Shaping a minibinder against a DUF4325 domain-containing protein

Exposed backbone and charged side chains are awkward things to bind, because a partner that covers them must make up for the water it displaces. This site on a DUF4325 domain-containing protein from Burkholderiales has both: glycine-rich loops lie beside a helix bearing arginines and tyrosines, with a few hydrophobic side chains nearby.

Target sequence: MISIARDFSLSPAARYRKEGPNSGQRFREELLYPPLAAGQKVIVNLDGAVGYGSSFLEEAFGGLIRSGLTLDELESRLTIESKLATYKNRVWRYIRSAAALARPRG

Starting binder, 67 residues: SLFLYFLKNPEYTPEEILELYFEKYPADEGDPEAIDARDDRAIAFLRKVYYERQKLKKKKKGKKKKN

Predicted structure:
């Protein structure tokens, strides 16, 4: 289990590394992508941090698709735990949106 | 005001603060952009509460250091 508040930052913020040390890009690249790409099941707990911006969540989770993981792999390997249903729903919406953009249409 | 209430009551967790914020300022569940905008405004509120709590702690620590 990865707890963002415990294992990454109490104050996750911004999309890219160049914008700050607690970015969605850094979380994805250092903590989230490696175990998922290795085929491991990963539980991410979102509780305890002082909120999550859309840029952070979209880069951390939608960025998994852009990095080459598929929606099927994420649906089988990734679990989101949050007391706030809106965060869990937003995370999966960002993943599915990124997957829709990545699929060839014809 | 809701801000002053949470400033004076530091026991509330981030999730509890956000739940009360969402009850006061609901978004159209059928509009993903409205949900994201509300949630981002809620974070600005939450972090302002957290920031002001830290400022008050620093003022209290500064007074105690003089003794």
């Amino acid at each position: 289990m990865i707890s963002i508040a415990r294992d990454f930052s109490l104050s996750p913020a911004a999309r890219y590394r160049k914008e700050g040390p607690n970015s969605g890009q850094r979380f994805r690249e250092e903590l989230l992508y490696p175990p998922l790409a290795a085929g491991q099941k990963v539980i991410v707990n979102l509780d305890g941090a002082v909120g999550y911006g859309s840029s952070f969540l979209e880069e951390a989770f939608g960025g998994l698709i852009r990095s080459g993981l598929t929606l099927d792999e994420l649906e089988s390997r990734l679990t989101i735990e949050s007391k706030l249903a809106t965060y869990k729903n937003r995370v999966w919406r960002y993943i599915r949106s990124a997957a829709a953009l990545a699929r060839p249409r014809g | 005001s809701l801000f002053l209430y949470f400033l004076k009551n530091p026991e509330y967790t981030p999730e509890e603060i956000l739940e009360l914020y969402f009850e006061k300022y609901p978004a159209d569940e059928g509009d993903p952009e409205a949900i994201d905008a509300r949630d981002d405004r809620a974070i600005a509120f939450l972090r302002k509460v957290y920031y002001e709590r830290q400022k008050l702690k620093k003022k209290k620590k500064g007074k105690k250091k003089k003794n």

All structures and effects here come from computational prediction, not measurement.

The binder meets the target with its second helix (contacts from P14 to F22) and its third (P32 to Y50). Each variant makes substitutions in the template, meaning the best binder so far, which changes only when a variant improves on it.

The first variant combines D36->V, I43->F, L46->Y and Y50->F. Binder D36 forms salt bridges with target R90 and R93 and hydrogen-bonds to target Y94; I43 lies against target G51 and Y52, and L46 and Y50 against target V50. Predicted binding is greatly reduced, and no reliable pose emerges. Valine cannot pair with the arginines, a plausible cause, though the larger rings at 43 and 46 may also crowd the target's loop.

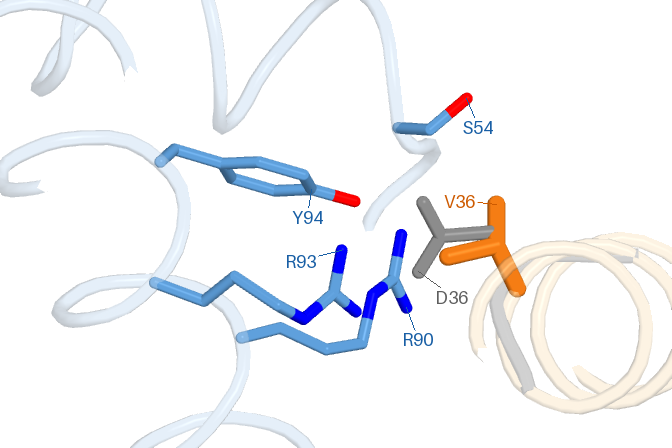
D36->V overlaid on the template's pose, with the old side chain gray, the new one orange and target S54, R90, R93 and Y94 blue. Only one of the repeated predictions is pictured each time, with dashes for its possible hydrogen bonds; the text goes by what most predictions agree on, which may be fewer bonds.

Next come E19->D, D40->I, R47->G and Y50->R. Binder E19 touches target L84, and Y50 target V50. D40 hydrogen-bonds to target S54 and pairs with target R90, while R47 hydrogen-bonds to the backbone of target P12, V50 and G51. The set is predicted to destabilize the complex severely. The binder cannot be placed with confidence, perhaps because neither isoleucine nor glycine can supply those polar bonds.

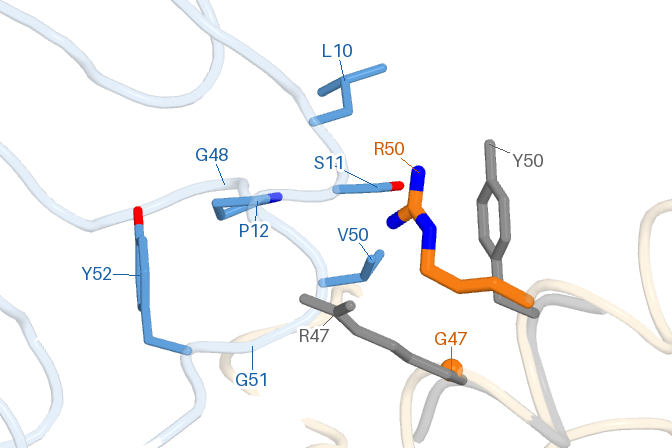
R47->G and Y50->R overlaid on the template's pose, near target P12, V50 and G51.

P14->Q, D40->Y, L46->Q and R47->M replace the same aspartate and arginine, along with the residues resting on target A49 (P14) and V50 (L46). This is computed to be highly unfavorable, with no dependable pose. Methionine has much of arginine's reach but cannot donate its hydrogen bonds, which may be part of the cost.

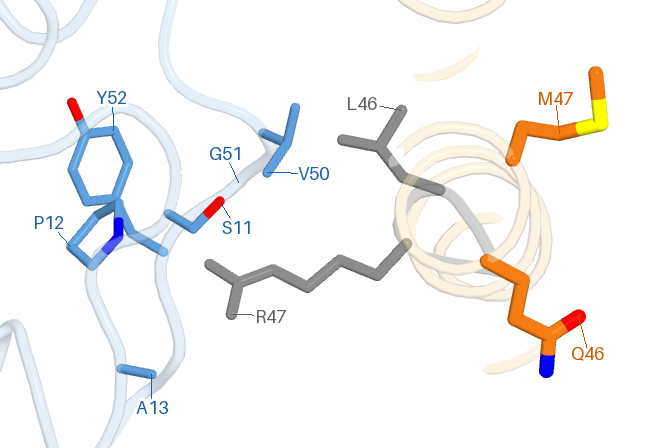
R47->M and L46->Q overlaid on the template's pose, near target P12, V50 and G51.

Among S1->N, K24->E, I35->L and Q54->E, only I35->L alters a steady contact, with target R90. The variant is predicted to weaken binding, and its placement is uncertain. The contacts offer no clear explanation.

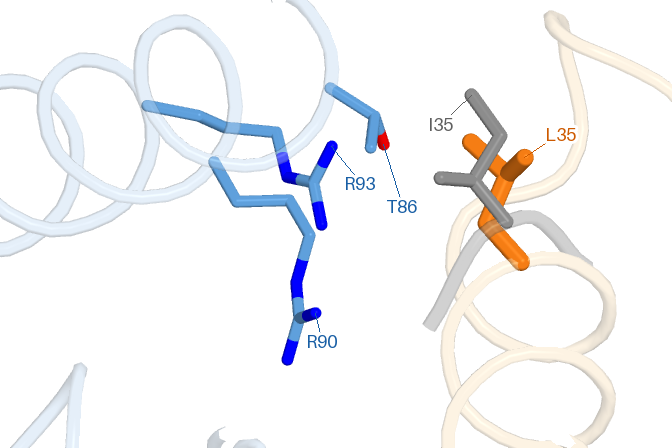
I35->L beside target T86, R90 and R93.

E33->A and I43->T change a residue with no steady contact and the one lying over target G51 and Y52. Predicted binding is improved, and both enter the template. T43 keeps that packing and adds a hydrogen bond to the backbone of target Y52. Threonine is branched like isoleucine, but its hydroxyl can satisfy a backbone group that isoleucine merely covers. That is a likely reason, although A33, a good helix former, may contribute.

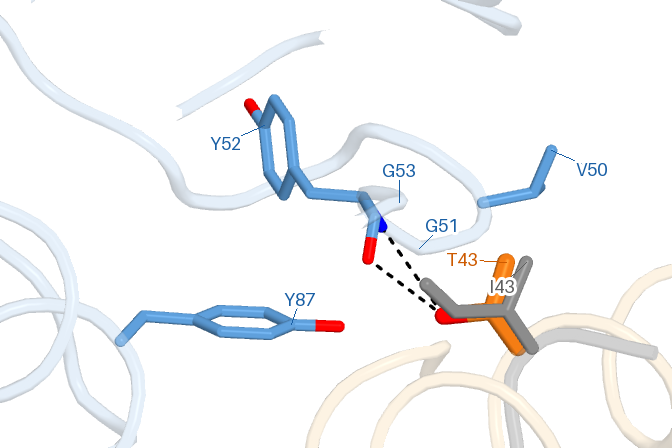
I43->T beside target G51, Y52 and Y87.

D39->E and R47->N lengthen an acid bonded to target T86 and R90 and shorten the side chain reaching the target's loop backbone. The pair is predicted to destabilize the complex. E39 retains the aspartate's bonds, whereas N47 only grazes target V50, so the lost backbone hydrogen bonds are the likelier cause.

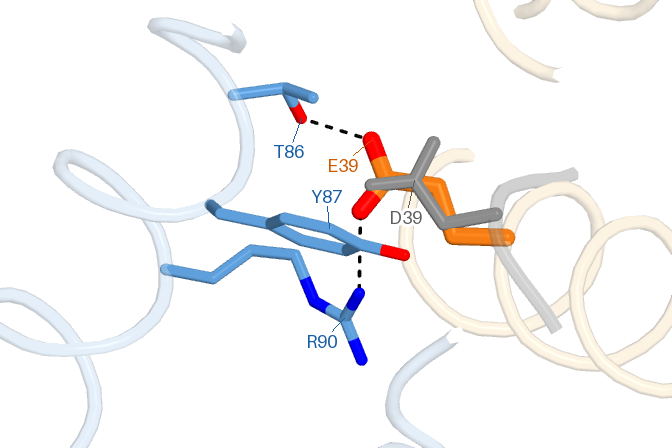
D39->E beside target T86, Y87 and R90.

P32->D, I35->L, D36->L and D39->P all face the target's helix: P32 rests on target R93, I35 brushes that surface, and both aspartates form salt bridges. Predicted binding falls sharply, leaving no trustworthy pose. Besides the loss of those bridges, proline at 39 may distort the binder's helix, since it lacks the amide hydrogen that helical bonding uses.

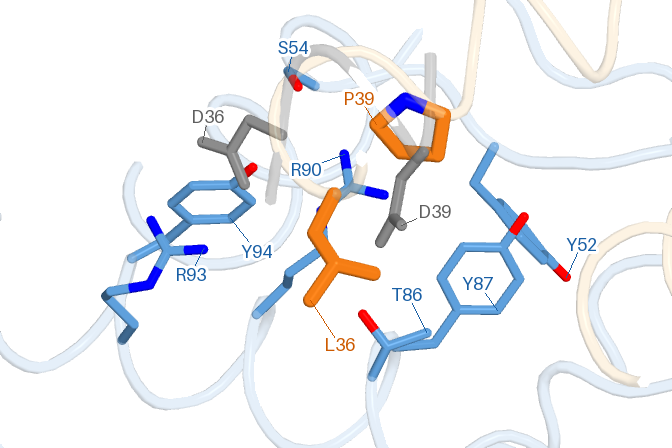
D36->L and D39->P overlaid on the template's pose, near target T86, R90, R93 and Y94.

The next variant carries F22->R, E23->K, I35->V and Y51->R. Binder F22 lies against target L84 and T86, I35 makes only glancing contact, and the others have no steady partner. Together they are predicted to stabilize the complex, and all four are carried forward. R22 still touches target T86, V35 skims it, and binder T43 gains a hydrogen bond to target Y87. The binder also becomes more positive and sheds aromatic surface, but no single cause can be isolated.

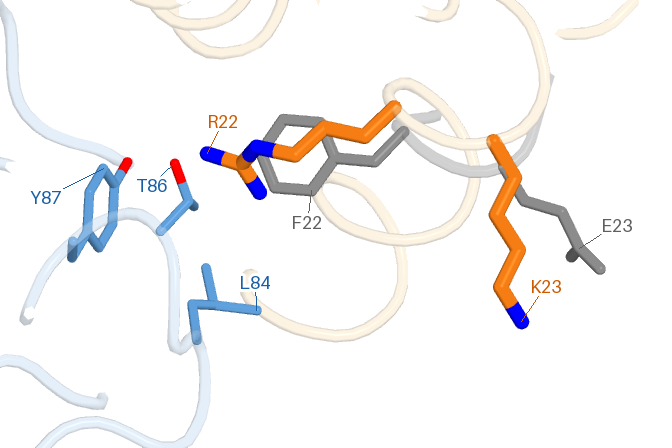
F22->R and E23->K near target L84, T86 and Y87.

L20->A and D39->A trim a leucine with no steady target contact and the aspartate bonded to target T86 and R90. The result is computed to be favorable and becomes the template. A39 simply rests against target R90, while binder R22 loses its contact with target T86, and T43 loses its packing on target Y52 and its bond to target Y87. Contacts alone do not explain the gain. Possibly the aspartate's bonds fail to repay the cost of dehydrating it and placing it near binder D36 and D40; alanine also favors a helix.

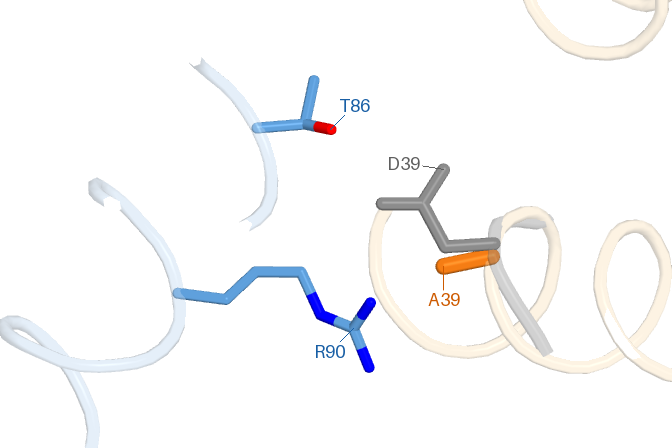
D39->A beside target T86 and R90.

A39->S and R47->H alter that alanine against target R90 and the arginine bonded to the target's loops. They are predicted to weaken binding greatly, and no pose is well defined. Histidine, shorter and mostly neutral, probably cannot span the backbone groups that arginine reaches.

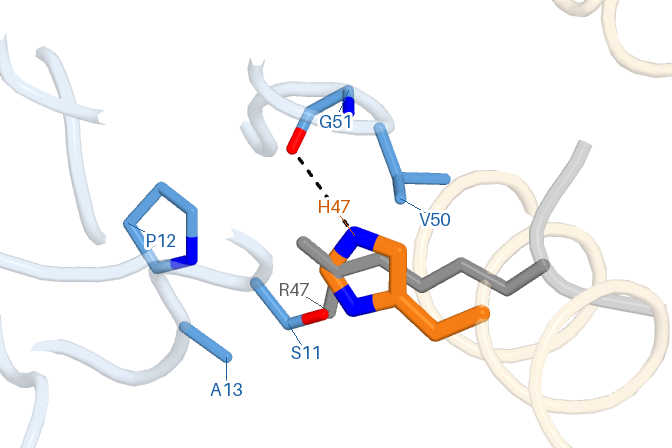
R47->H beside target S11, P12, V50 and G51.

With P32->D and G62->K, the proline touching target R93 changes along with a glycine that has no steady contact. Predicted binding is reduced. D32 does form a salt bridge with target R93, and K62 finds no partner, so the contacts leave this unexplained. An exposed ion pair may be worth less than proline's rigidity near the start of a helix.

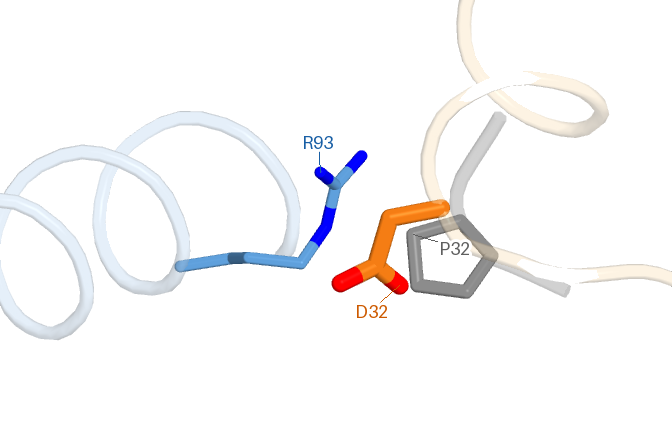
P32->D beside target R93.

L18->K, R22->Y, D36->V and Y50->N span both contacting helices. L18 sits against target L84 and Y87, R22 grazes target T86, D36 pairs with the target's arginines, and Y50 covers target V50. The combination is computed to be very unfavorable, without a credible pose. Valine at 36 again accompanies a large loss, though putting lysine's charge against a hydrophobic patch could also be costly.

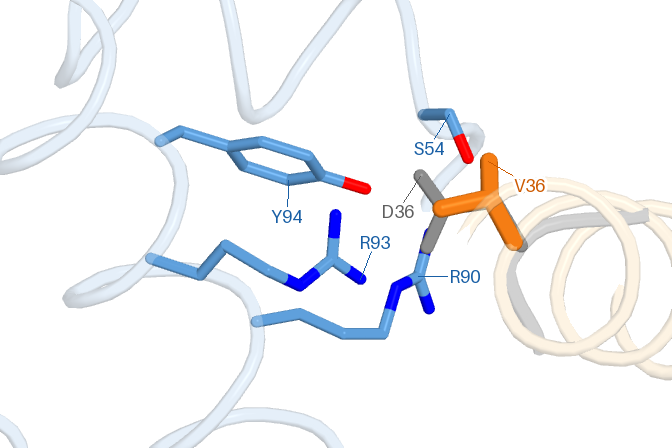
D36->V overlaid on the template's pose, near target R90, R93 and Y94.

D36->Q and A39->M, at positions contacting target R90, arrive with L46->K and R47->K, at positions contacting target V50. Predicted binding is much reduced, and the binder's position is unresolved. Similar-looking residues may be poor stand-ins here: glutamine is polar but uncharged, and lysine keeps arginine's charge without its flat array of hydrogen-bond donors.

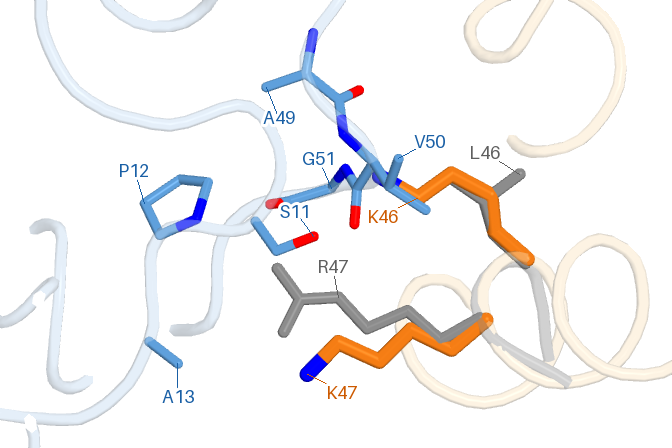
R47->K and L46->K overlaid on the template's pose, near target P12, V50 and G51.

D40->S and Y50->R replace the acid linking target S54 and R90 and the ring on target V50. This is predicted to destabilize the complex strongly, and no reliable pose results. Serine cannot form the salt bridge, and arginine may be a poor cover for valine. Both positions also changed in the second variant, so their effects remain entangled.

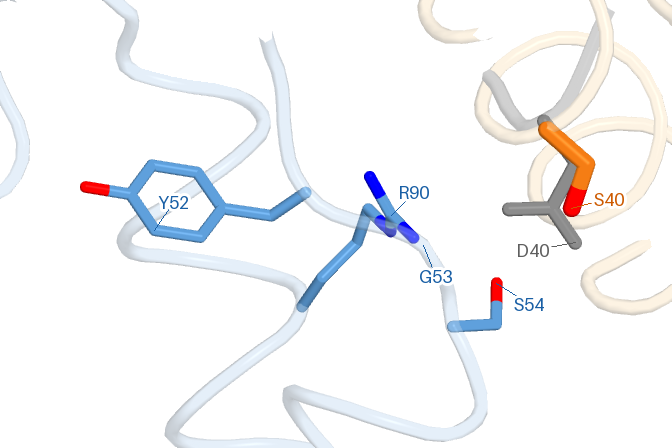
D40->S overlaid on the template's pose, near target S54 and R90.

E29->D shortens a binder loop residue with no steady contact, while A39->D returns aspartate to the position against target R90. The pair is computed to be unfavorable. Yet D39 regains its bonds to target T86 and R90, R22 again touches target T86, and T43 again bonds to target Y87. Alanine has now come out ahead in both directions of this exchange, suggesting that the acid costs more than its bonds return, although another substitution accompanies each comparison.

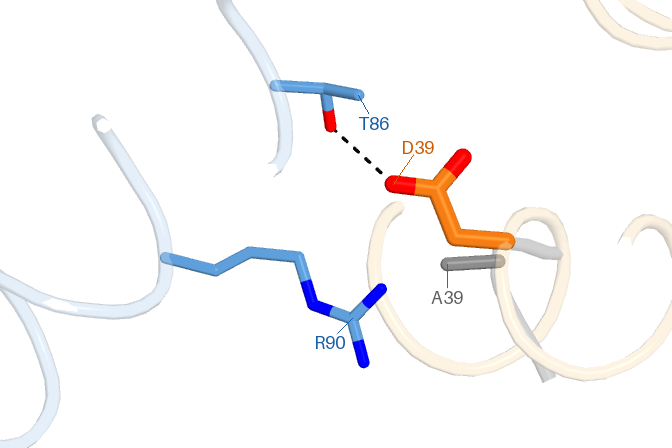
A39->D beside target T86 and R90.

E15->D and L18->F both lie on the second helix. E15 touches target D47, K83 and L84 and hydrogen-bonds to the backbone of target G48; L18 meets target L84 and Y87. These substitutions are predicted to weaken binding. F18 keeps leucine's partners, but D15 loses the backbone bond while staying near the like charge of target D47. Some packing appears elsewhere, and binder D40 loses its salt bridge to target R90. The polar losses probably outweigh the added packing.

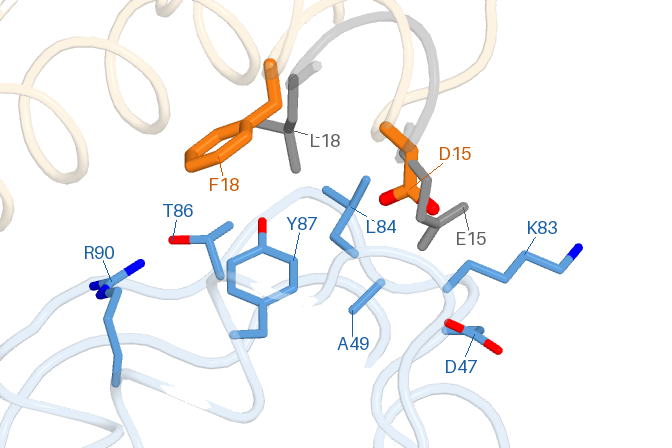
E15->D and L18->F near target D47, K83, L84 and Y87.

E15->R reverses the charge beside target D47, and A39->E puts an acid where alanine meets target R90. Predicted binding drops steeply, with no convincing pose. Both look complementary by charge, but arginine probably cannot replace glutamate's backbone bond and may repel target K83, while an acid at 39 may again carry a cost.

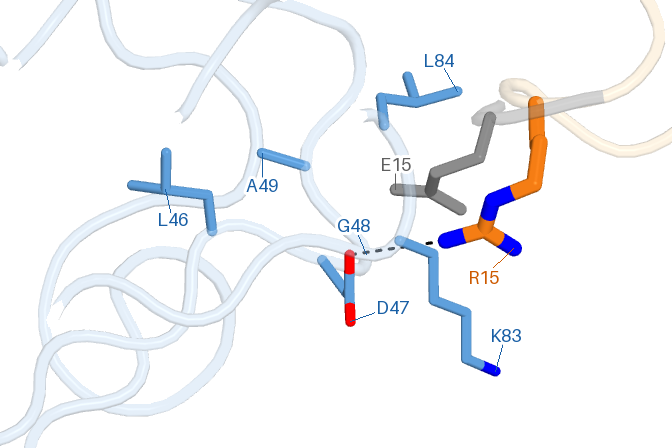
E15->R beside target D47, G48, K83 and L84.

P32->I, D36->G, A39->D and R47->Q change three residues facing the target's arginines and the one bonded to its loop backbone. The set is computed to be strongly unfavorable. I32 has no steady contact and G36 only brushes target S54. D39 now bonds to target S54 and D40 to target S55, while Q47 keeps bonds to target P12 and V50 but not G51. The second helix loses its contacts with target A49 and D47. The binder appears to slip, perhaps because D36 no longer holds it in register.

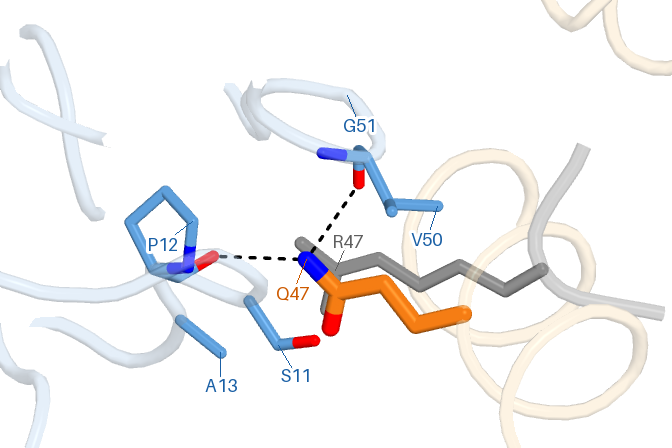
R47->Q beside target S11, P12, V50 and G51.

E15->K and R47->A replace side chains that hydrogen-bond to the target's backbone, the former at G48 and the latter at P12, V50 and G51. They are predicted to weaken binding drastically, and the pose is uncertain. Losing the grip of both helices on the target's loops is a likely reason.

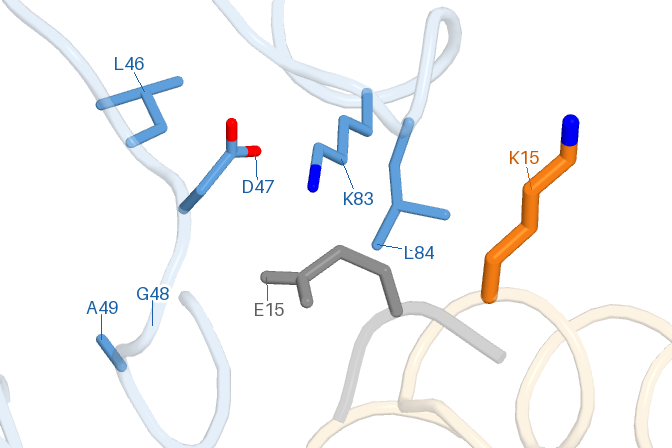
E15->K beside target D47, G48, K83 and L84.

The best design is therefore the ninth variant, carrying L20->A, F22->R, E23->K, E33->A, I35->V, D39->A, I43->T and Y51->R. Its predicted binding is greatly improved over the start, and its interface is modelled with confidence.

Final sequence: SLFLYFLKNPEYTPEEILEAYRKKYPADEGDPAAVDARADRATAFLRKVYRERQKLKKKKKGKKKKN

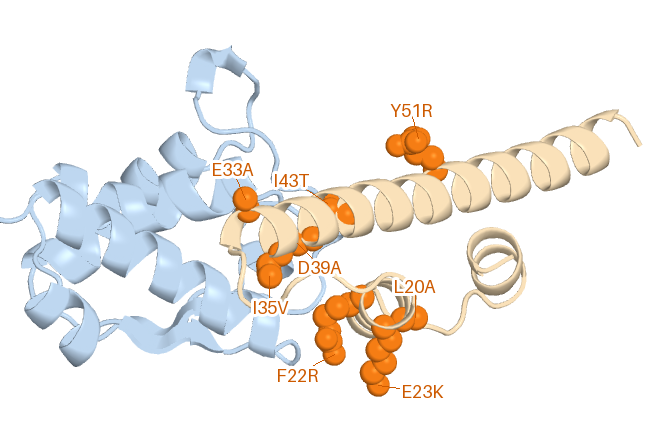
The final complex, with the target pale blue, the binder pale orange and side chains that differ from the start as orange spheres.

The predictions favor a binder that satisfies the target's exposed backbone: arginine at 47 for target P12, V50 and G51, threonine at 43 for target Y52, and glutamate at 15 for target G48. They favor aspartate at 36 for target R90, R93 and Y94, and at 40 for target S54 and R90, with a small, neutral alanine at 39. Around these, binder P14, L18, P32, L46 and Y50 supply largely nonpolar packing against target A49, L84, Y87, R93 and V50. Because substitutions always come in groups, each preference is an inference.

The predictions argue against replacing binder R47, D36, D40 or E15, even with close relatives, and against charges at the packing positions or proline in mid-helix. Nor do they reward every salt bridge: designs with extra acids at 32 or 39 fare worse even when those acids pair with the target's arginines.